The target here is an F420-dependent oxidoreductase, or perhaps one domain of it; enzymes of this kind use the cofactor F420 to carry out redox chemistry.

Target sequence: MPDAPLPETALTFLRKPNPAVMATVTKDGRPVSVATWYLIEDDGLLMLCMNADRARLKHLQNNGHVSLTVLAADDFGTHISVQGHVVSIKPDEGLADIDRLSRHFLGKDYPARESPLVTVHVEIDRWFGWSGGRPLQD

The site on this target is mixed. W37, I98, F105, L106, Y110 and L117 offer greasy or aromatic surface, and P17, P19 and P111 add firm loop edges. R54, R56, K108 and R113 bring positive charge, while N51 and S115 can hydrogen-bond, as can the exposed backbone around A35 and W37.

The binder is a 78-residue minibinder that meets this site mainly through helix 1, near its start, and helix 4, near its end.

Starting binder sequence: MSEEEQKLEFIIEFFIEKASDSDADGEKAKLFVLRARKAQRKKKDNDVESFFDIFADLFKSFDGDGRLYFQVAALLNI

Predicted starting complex, target first:
């Protein structure tokens, strides 16, 4: 897998509201994956949000390694996988971060205004992409 | 309303907007909305139309475009 930074073509893809699966690692080394929303920040960090009570947050607090696989919503032949590590975990006070995600993916602010949400930022270390039957180039 | 019910209302509203499309996905969105509202009217305390049952019916109703269904599933995982 190529090292970061991602090429602009990969960043353009990741900025679209594409379907994504995140993977975390349990304390005893088991992989766990779930469907999730994500955003790529202007500085290239990956932003994730979740309820404070989610198992995947506990996984990230113990082991900061994250993988995200993003599939093109409109092109079966395109996907990008990233590997990264957690650099920040903070409460989403005022729900501003989840509202950014909700507007991006579904066009409306997040509905549950009393949810105790947490924002996780991930620095991307490595990436791999596939499109048109061949690996994406850096 | 519980958090699950708030997410369900949000999902229903999303598909109401989708229902205005004149394609096959718009017709499926109309059917989902009708089924979801019927299930809400029949809701009894504590169990019937649990979030998972409504979610399963949504999945069955929207078989032509898994992309939209995926975003709903991602919302539920928040």
């Amino acid at each position: 897998m190529p090292d970061a930074p991602l090429p602009e073509t990969a960043l353009t893809f990741l900025r679209k509201p594409n379907p994504a699966v995140m993977a975390t690692v349990t304390k005893d080394g088991r992989p766990v994956s779930v469907a999730t929303w994500y955003l790529i920040e202007d500085d290239g960090l990956l932003m994730l949000c979740m309820n404070a009570d989610r198992a995947r947050l506990k996984h990230l607090q113990n082991n900061g390694h994250v993988s995200l696989t993003v599939l093109a919503a409109d092109d079966f032949g395109t996907h990008i996988s990233v590997q990264g590590h957690v650099v920040s975990i903070k409460p989403d006070e005022g729900l501003a971060d989840i509202d950014r995600l909700s507007r991006h993916f579904l066009g409306k602010d997040y509905p549950a205004r009393e949810s105790p949400l947490v924002t996780v930022h991930v620095e991307i270390d490595r990436w791999f992409g596939w499109s048109g039957g061949r690996p994406l180039q850096d | 309303m519980s958090e699950e019910e708030q997410k369900l209302e949000f999902i229903i509203e999303f598909f109401i907007e989708k229902a205005s499309d004149s394609d096959a996905d718009g017709e499926k969105a109309k059917l989902f909305v009708l089924r979801a509202r019927k299930a809400q009217r029949k809701k009894k305390d504590n169990d019937v139309e649990s979030f998972f049952d409504i979610f399963a019916d949504l999945f069955k109703s929207f078989d032509g475009d898994g992309r939209l269904y995926f975003q709903v599933a991602a919302l539920l995982n928040i």

All structures and effects below are computed by a prediction model, and no experiment has confirmed them. Each mutant is compared with the best design so far, which at first is the starting design.

Begin with V72F. Binder V72 sits on helix 4 and has no steady contact with the target. What might a large aromatic ring do there?

Prediction: the mutant is expected to be a stronger binder, and F72 is carried forward. The ring now rests against target L106, probably because it adds greasy surface where valine fell short. The model loses the salt bridge from binder E13 to target K108, yet still favors the swap.

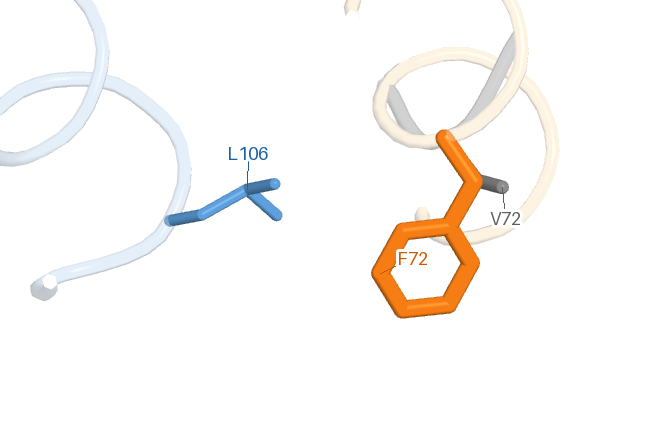
Close-up of V72F with target L106; the old side chain is gray, the new one orange and the target blue. These views use one predicted model apiece and draw its polar contacts as dashes; the discussion ignores those that don't recur across predictions.

The next mutant combines E3Y, L68D and A74N. Binder E3, on helix 1, hydrogen-bonds to target N51, Y110 and S115 and sits against A112. On helix 4, L68 only grazes L106, while A74 lies against T36 and W37. Can the interface absorb all three?

Prediction: the combination is predicted to weaken binding greatly, so the best design stays as it is. The model finds no reliable placement for the new residues. Losing E3's hydrogen bonds may contribute, but the three effects can't be separated.

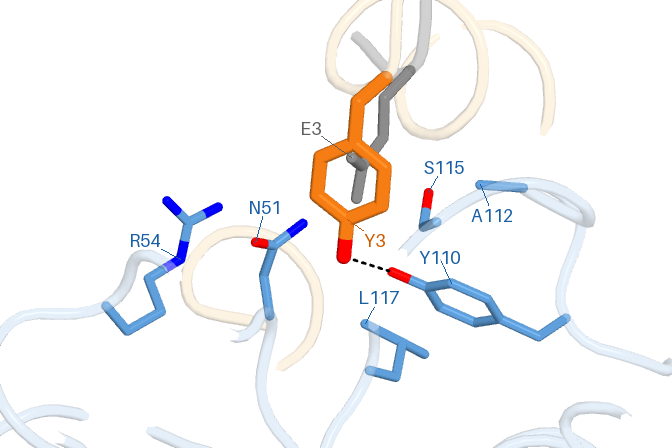
Close-up of E3Y with target N51, R54, Y110, A112, S115 and L117.

Now L75F, on helix 4. Binder L75 touches target W37, L106, Y110 and P111. Does an aromatic ring serve this greasy pocket better than leucine?

Prediction: it is predicted to be tolerated, with binding about the same, and L75 stays. F75 meets the same four target residues, likely because both side chains are large and greasy.

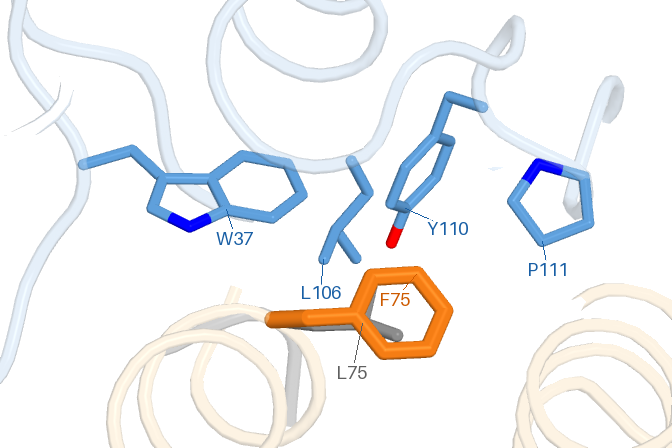
Close-up of L75F with target W37, L106, Y110 and P111.

Consider K7E. Binder K7, on helix 1, touches and hydrogen-bonds to target Y110, but its positive charge lies close to that of R54. Would a negative charge be more welcome?

Prediction: the swap is predicted to be severely damaging, and K7 is kept. The model no longer places the interface with confidence. Simple charge matching would favor glutamate near R54, so the contacts don't explain this result.

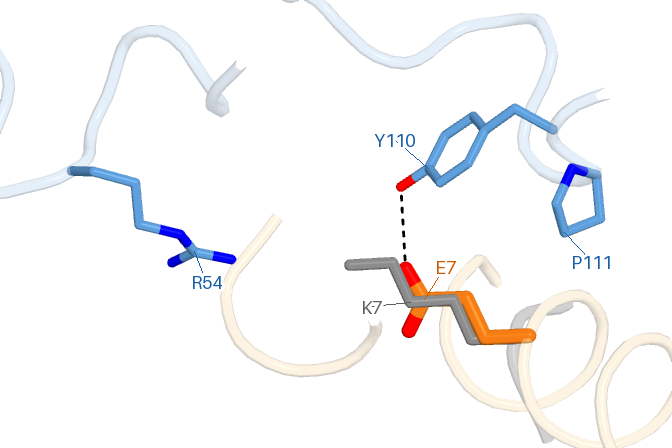
Close-up of K7E with target R54, Y110 and P111.

L76I exchanges one greasy side chain for another on helix 4. Binder L76 only just reaches target R54. How much can its shape matter?

Prediction: the modelled interaction is essentially unchanged, and L76 remains. I76 makes the same marginal contact, which fits so small a change at the interface's edge.

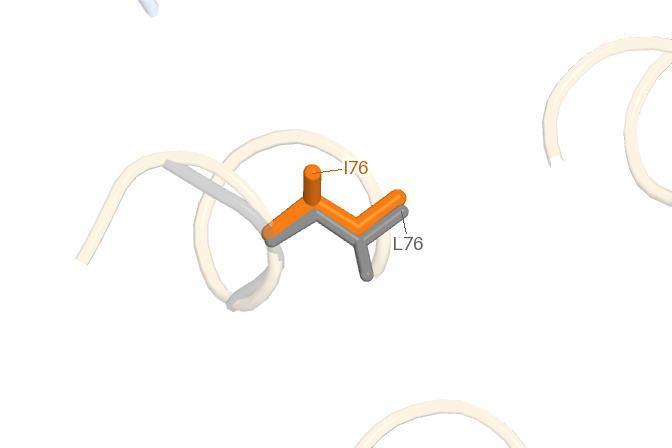
Close-up of L76I, with no target residue near enough to be drawn.

The next mutant joins D53A, Q71F and I78V. Binder D53, on helix 3, has no steady target contact. Q71, on helix 4, hydrogen-bonds to W37 and touches F105 and L106. I78, at the chain's end, lies among W37, I98, Y110 and L117, with backbone hydrogen bonds to N51 and R54. What happens when all three change?

Prediction: this is a better predicted binder, and all three swaps are carried forward. F71 spreads over target P17, N18, P19, F105 and L106, while its backbone hydrogen-bonds to W37. V78 keeps the contacts of I78, and A53 still touches nothing steadily. The wider greasy contact of F71 is a plausible source of the gain, though no single swap is isolated.

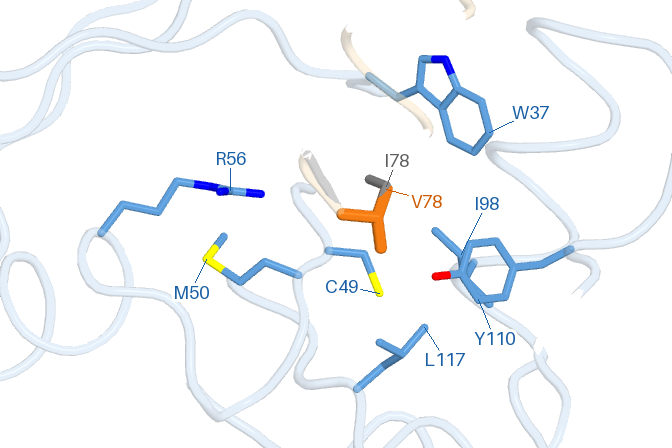
Close-up of I78V with target W37, C49, M50, R56, I98, Y110 and L117.

Three more swaps arrive together: A74E, L75I and V78I. Binder A74 rests on target T36 and W37, L75 on W37 and Y110, and V78 in its greasy pocket. Is there room for this set?

Prediction: the mutant is expected to be a far weaker binder, and the best design so far is retained. No dependable arrangement emerges for the new side chains. I78 was already accommodated in the starting design, so a charged, larger E74 beside W37 is a reasonable suspect, but not a proven one.

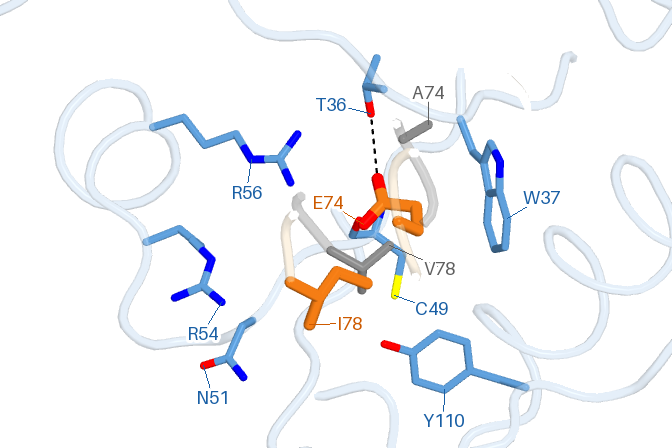
Close-up of V78I and A74E with target T36, W37, C49, N51, R54, R56 and Y110.

Try R67V, L75A and V78T. Binder R67, on helix 4, hydrogen-bonds to the backbone of target P17 and touches P19. L75 and V78 fill the greasy surface around W37 and Y110. What if all three side chains shrink?

Prediction: binding is predicted to weaken sharply, and none of the swaps is kept. V67 touches P19, A73 and F76, but A75 reaches only W37, and T78 loses W37, I98 and L117 while keeping its backbone bonds. Lost greasy contact is a likely reason, shared among swaps that can't yet be told apart.

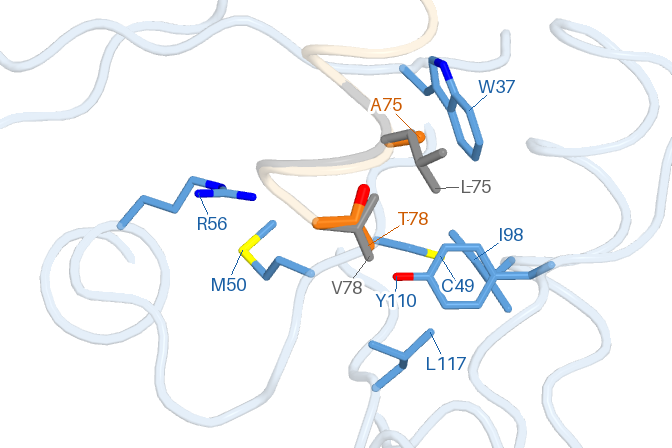
Close-up of V78T and L75A with target W37, C49, M50, R56, I98, Y110 and L117.

R67V can also be tried alone. Does giving up the hydrogen bond to P17's backbone matter by itself?

Prediction: the swap is tolerated, leaving modelled binding about level, and R67 stays. V67 again meets P19, A73 and F76, so greasy contact may offset the lost hydrogen bond. The previous mutant's large loss therefore points toward L75A, V78T or the combination.

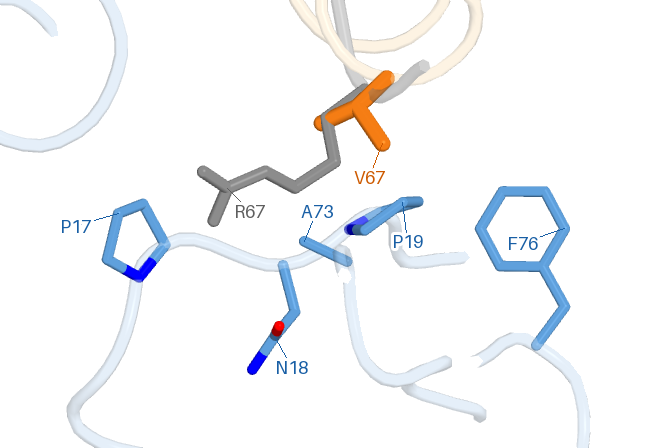
Close-up of R67V with target P17, N18, P19, A73 and F76.

Next come E17K, F70E and F71L. Binder E17, on helix 1, forms a salt bridge with target K108. F70 rests on P19, and F71 covers P17, N18, P19, F105 and L106. How does the interface take a reversed charge and two lost rings?

Prediction: this is a poorer predicted binder, and the best design is unchanged. K17 has no steady target contact, E70 still meets P19, and L71 keeps only P19 and F105 plus its backbone bond to W37. Lost charge pairing and a smaller greasy surface both fit, with the blame undivided.

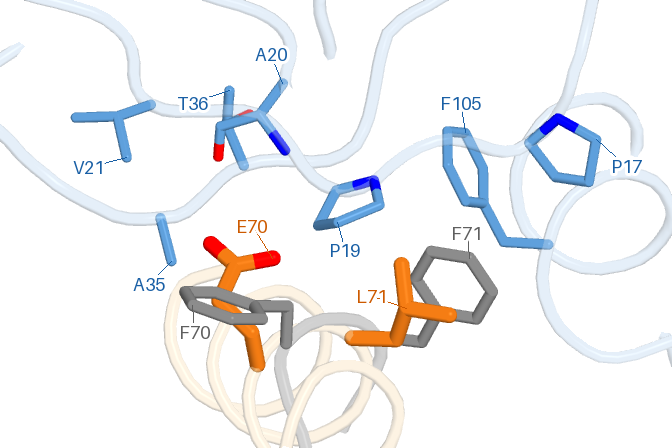
Close-up of F71L and F70E with target P17, P19, A20, V21, A35, T36 and F105.

F14V trims a ring on helix 1. Binder F14 comes only marginally near target L106 and K108. Is a smaller side chain a loss here?

Prediction: the swap is predicted to be advantageous, and V14 joins the best design so far. V14 makes a fuller contact with L106, perhaps because its smaller size suits the space better.

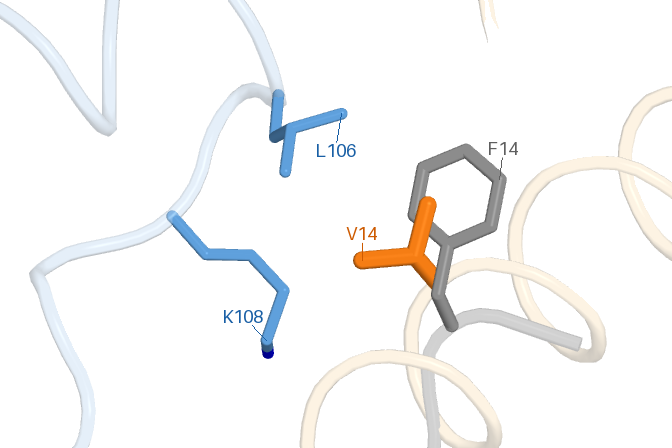
Close-up of F14V with target L106 and K108.

E5Q removes a negative charge from helix 1, at a binder position with no steady target contact. Should the target notice?

Prediction: the modelled interaction gets weaker, and E5 is kept. Q5 touches nothing steadily either. R67 loses its hydrogen bond to P17, but R67V did without that bond at little cost, so the contacts leave this result unexplained.

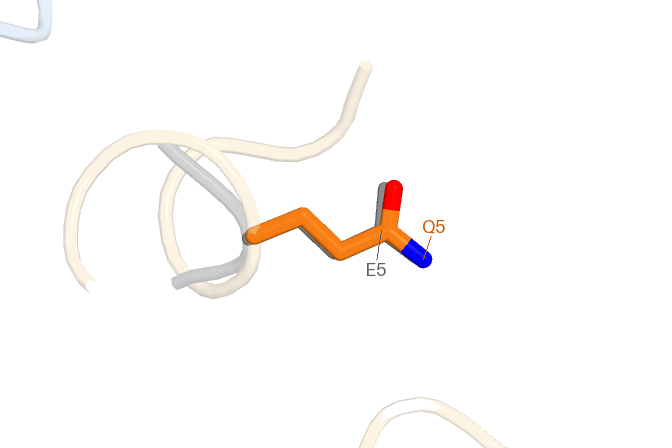
Close-up of E5Q, with no target residue near enough to be drawn.

Now R67E, F71L and N77E, all on helix 4. Binder R67 bonds to P17's backbone and touches P19 and A73; F71 has its broad greasy contact. The side chain of N77 hydrogen-bonds to A35's backbone, and its own backbone bonds to R54 and R56. Which of these ties can be spared?

Prediction: together the swaps are predicted to be highly damaging, and all are dropped. E67 keeps only A73, L71 loses the loop at P17 to P19, and E77 retains its backbone bonds but not the side-chain one. Reduced contact is a fair inference, without singling out one swap.

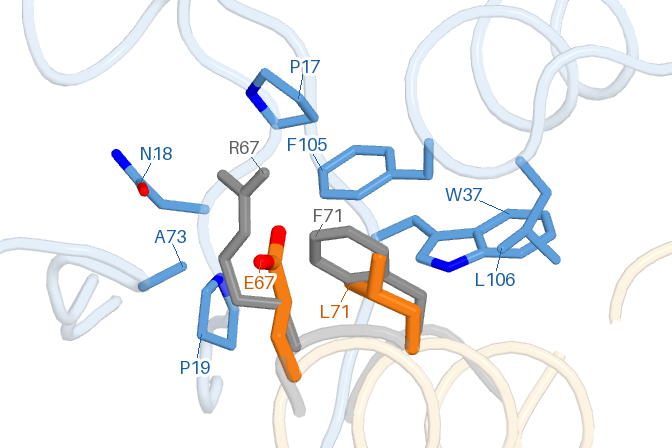
Close-up of F71L and R67E with target P17, N18, P19, W37, A73, F105 and L106.

F52M changes helix 3, where binder F52 has no steady target contact. Can a residue away from the interface still count?

Prediction: the mutant is expected to be a weaker binder, so F52 remains. M52 makes no steady contact either. Losing an aromatic ring might disturb the binder's own packing, but the contacts don't show this.

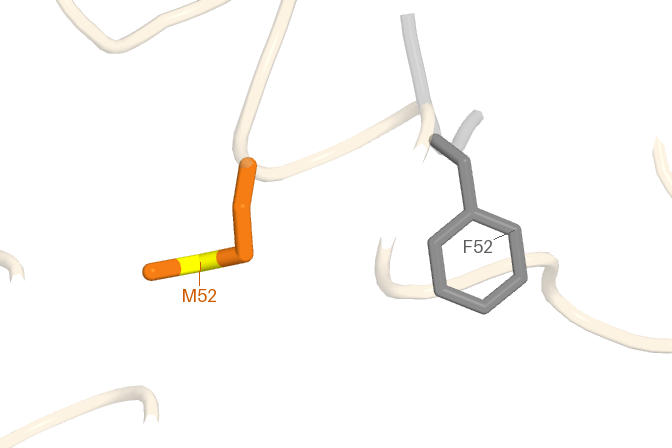
Close-up of F52M, with the old binder laid onto the new pose and no target residue near enough to be drawn.

E3R, K7L and R67N come as a set. Binder E3 holds its hydrogen bonds to N51, Y110 and S115, K7 touches Y110, and R67 reaches P17, P19 and A73. What follows from changing all three?

Prediction: binding is predicted to weaken, and the earlier residues stay. R3 brings positive charge close to target R54, L7 touches P111 instead of Y110, and N67 turns to A73. Like charges and lost hydrogen bonds at position 3 may explain part of the drop.

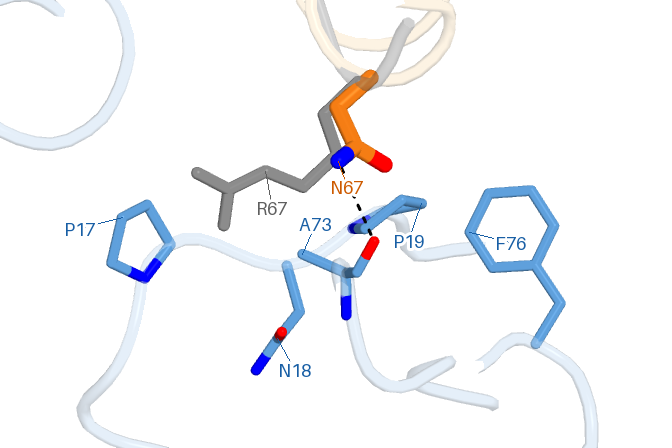
Close-up of R67N with target P17, N18, P19, A73 and F76.

Take E13Q, F70Y and V78Q. Binder E13 forms a salt bridge with K108, F70 lies on P19, and V78 sits in its pocket with backbone bonds to N51 and R54. How well do polar replacements serve?

Prediction: this is a much poorer predicted binder, and nothing is carried forward. Q13 hardly reaches K108, and Y70 still meets P19. Q78 gains side-chain hydrogen bonds to the backbone of W37 and C49, but loses L117 and the bond to R54. The lost charge pair and a polar group in a greasy pocket are likely contributors, not separable here.

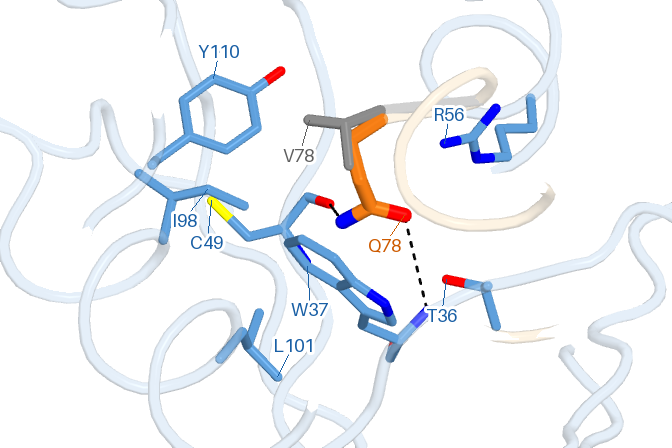
Close-up of V78Q with target T36, W37, C49, R56, I98, L101 and Y110.

Q6K adds a positive charge on helix 1, where binder Q6 rests against target A112. Does a longer, charged side chain fit?

Prediction: the swap is predicted to be severely damaging, and Q6 stays. K6 still touches A112, but E3 loses its bond to N51 and E17 its contact with K108. Adding positive charge to a site already rich in it may be the reason.

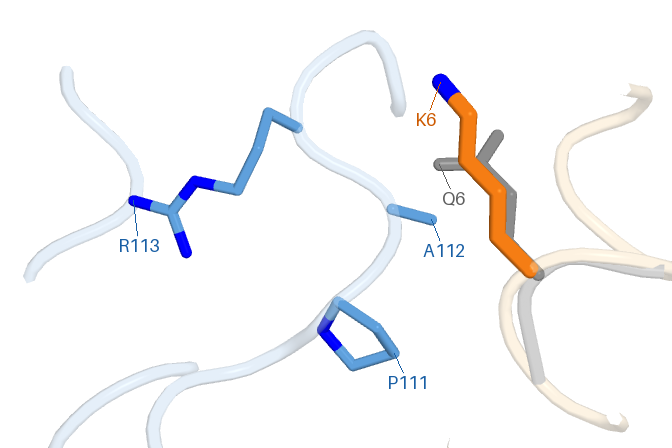
Close-up of Q6K with target P111, A112 and R113.

The overall best design therefore carries V72F, D53A, Q71F, I78V and F14V, and is predicted to bind far more strongly than the starting design.

Final binder sequence: MSEEEQKLEFIIEVFIEKASDSDADGEKAKLFVLRARKAQRKKKDNDVESFFAIFADLFKSFDGDGRLYFFFAALLNV

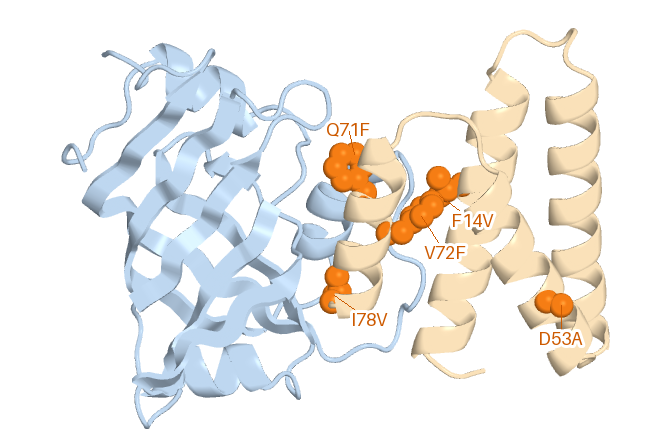
The whole final complex, with the target pale blue, the binder pale orange and the changed side chains as orange spheres.

What does this target want from a binder? On helix 4, the predictions favor greasy side chains facing its greasy surface: phenylalanine at 72 against L106, and, less certainly because it came with other swaps, phenylalanine at 71 across P17 to P19, F105 and L106. Position 75 accepts leucine or phenylalanine, and position 78 suits valine or isoleucine. Smaller or polar choices there appear only in poorer combinations. Position 74 seems to want small alanine, since both polar replacements came in failing groups, and position 67 accepts arginine or valine.

On helix 1, valine at 14 is favored over phenylalanine. Glutamates at 3, 13 and 17 offer hydrogen bonds or charge pairing, though each was changed only in company. Q6 and K7 are best left alone: single swaps there are predicted to be very costly, even where charge logic suggests otherwise. The predictions advise against extra positive charge near R54 and K108, and against polar groups in the pocket around W37 and I98. They also counsel care at E5 and F52, which matter to the model without touching the target.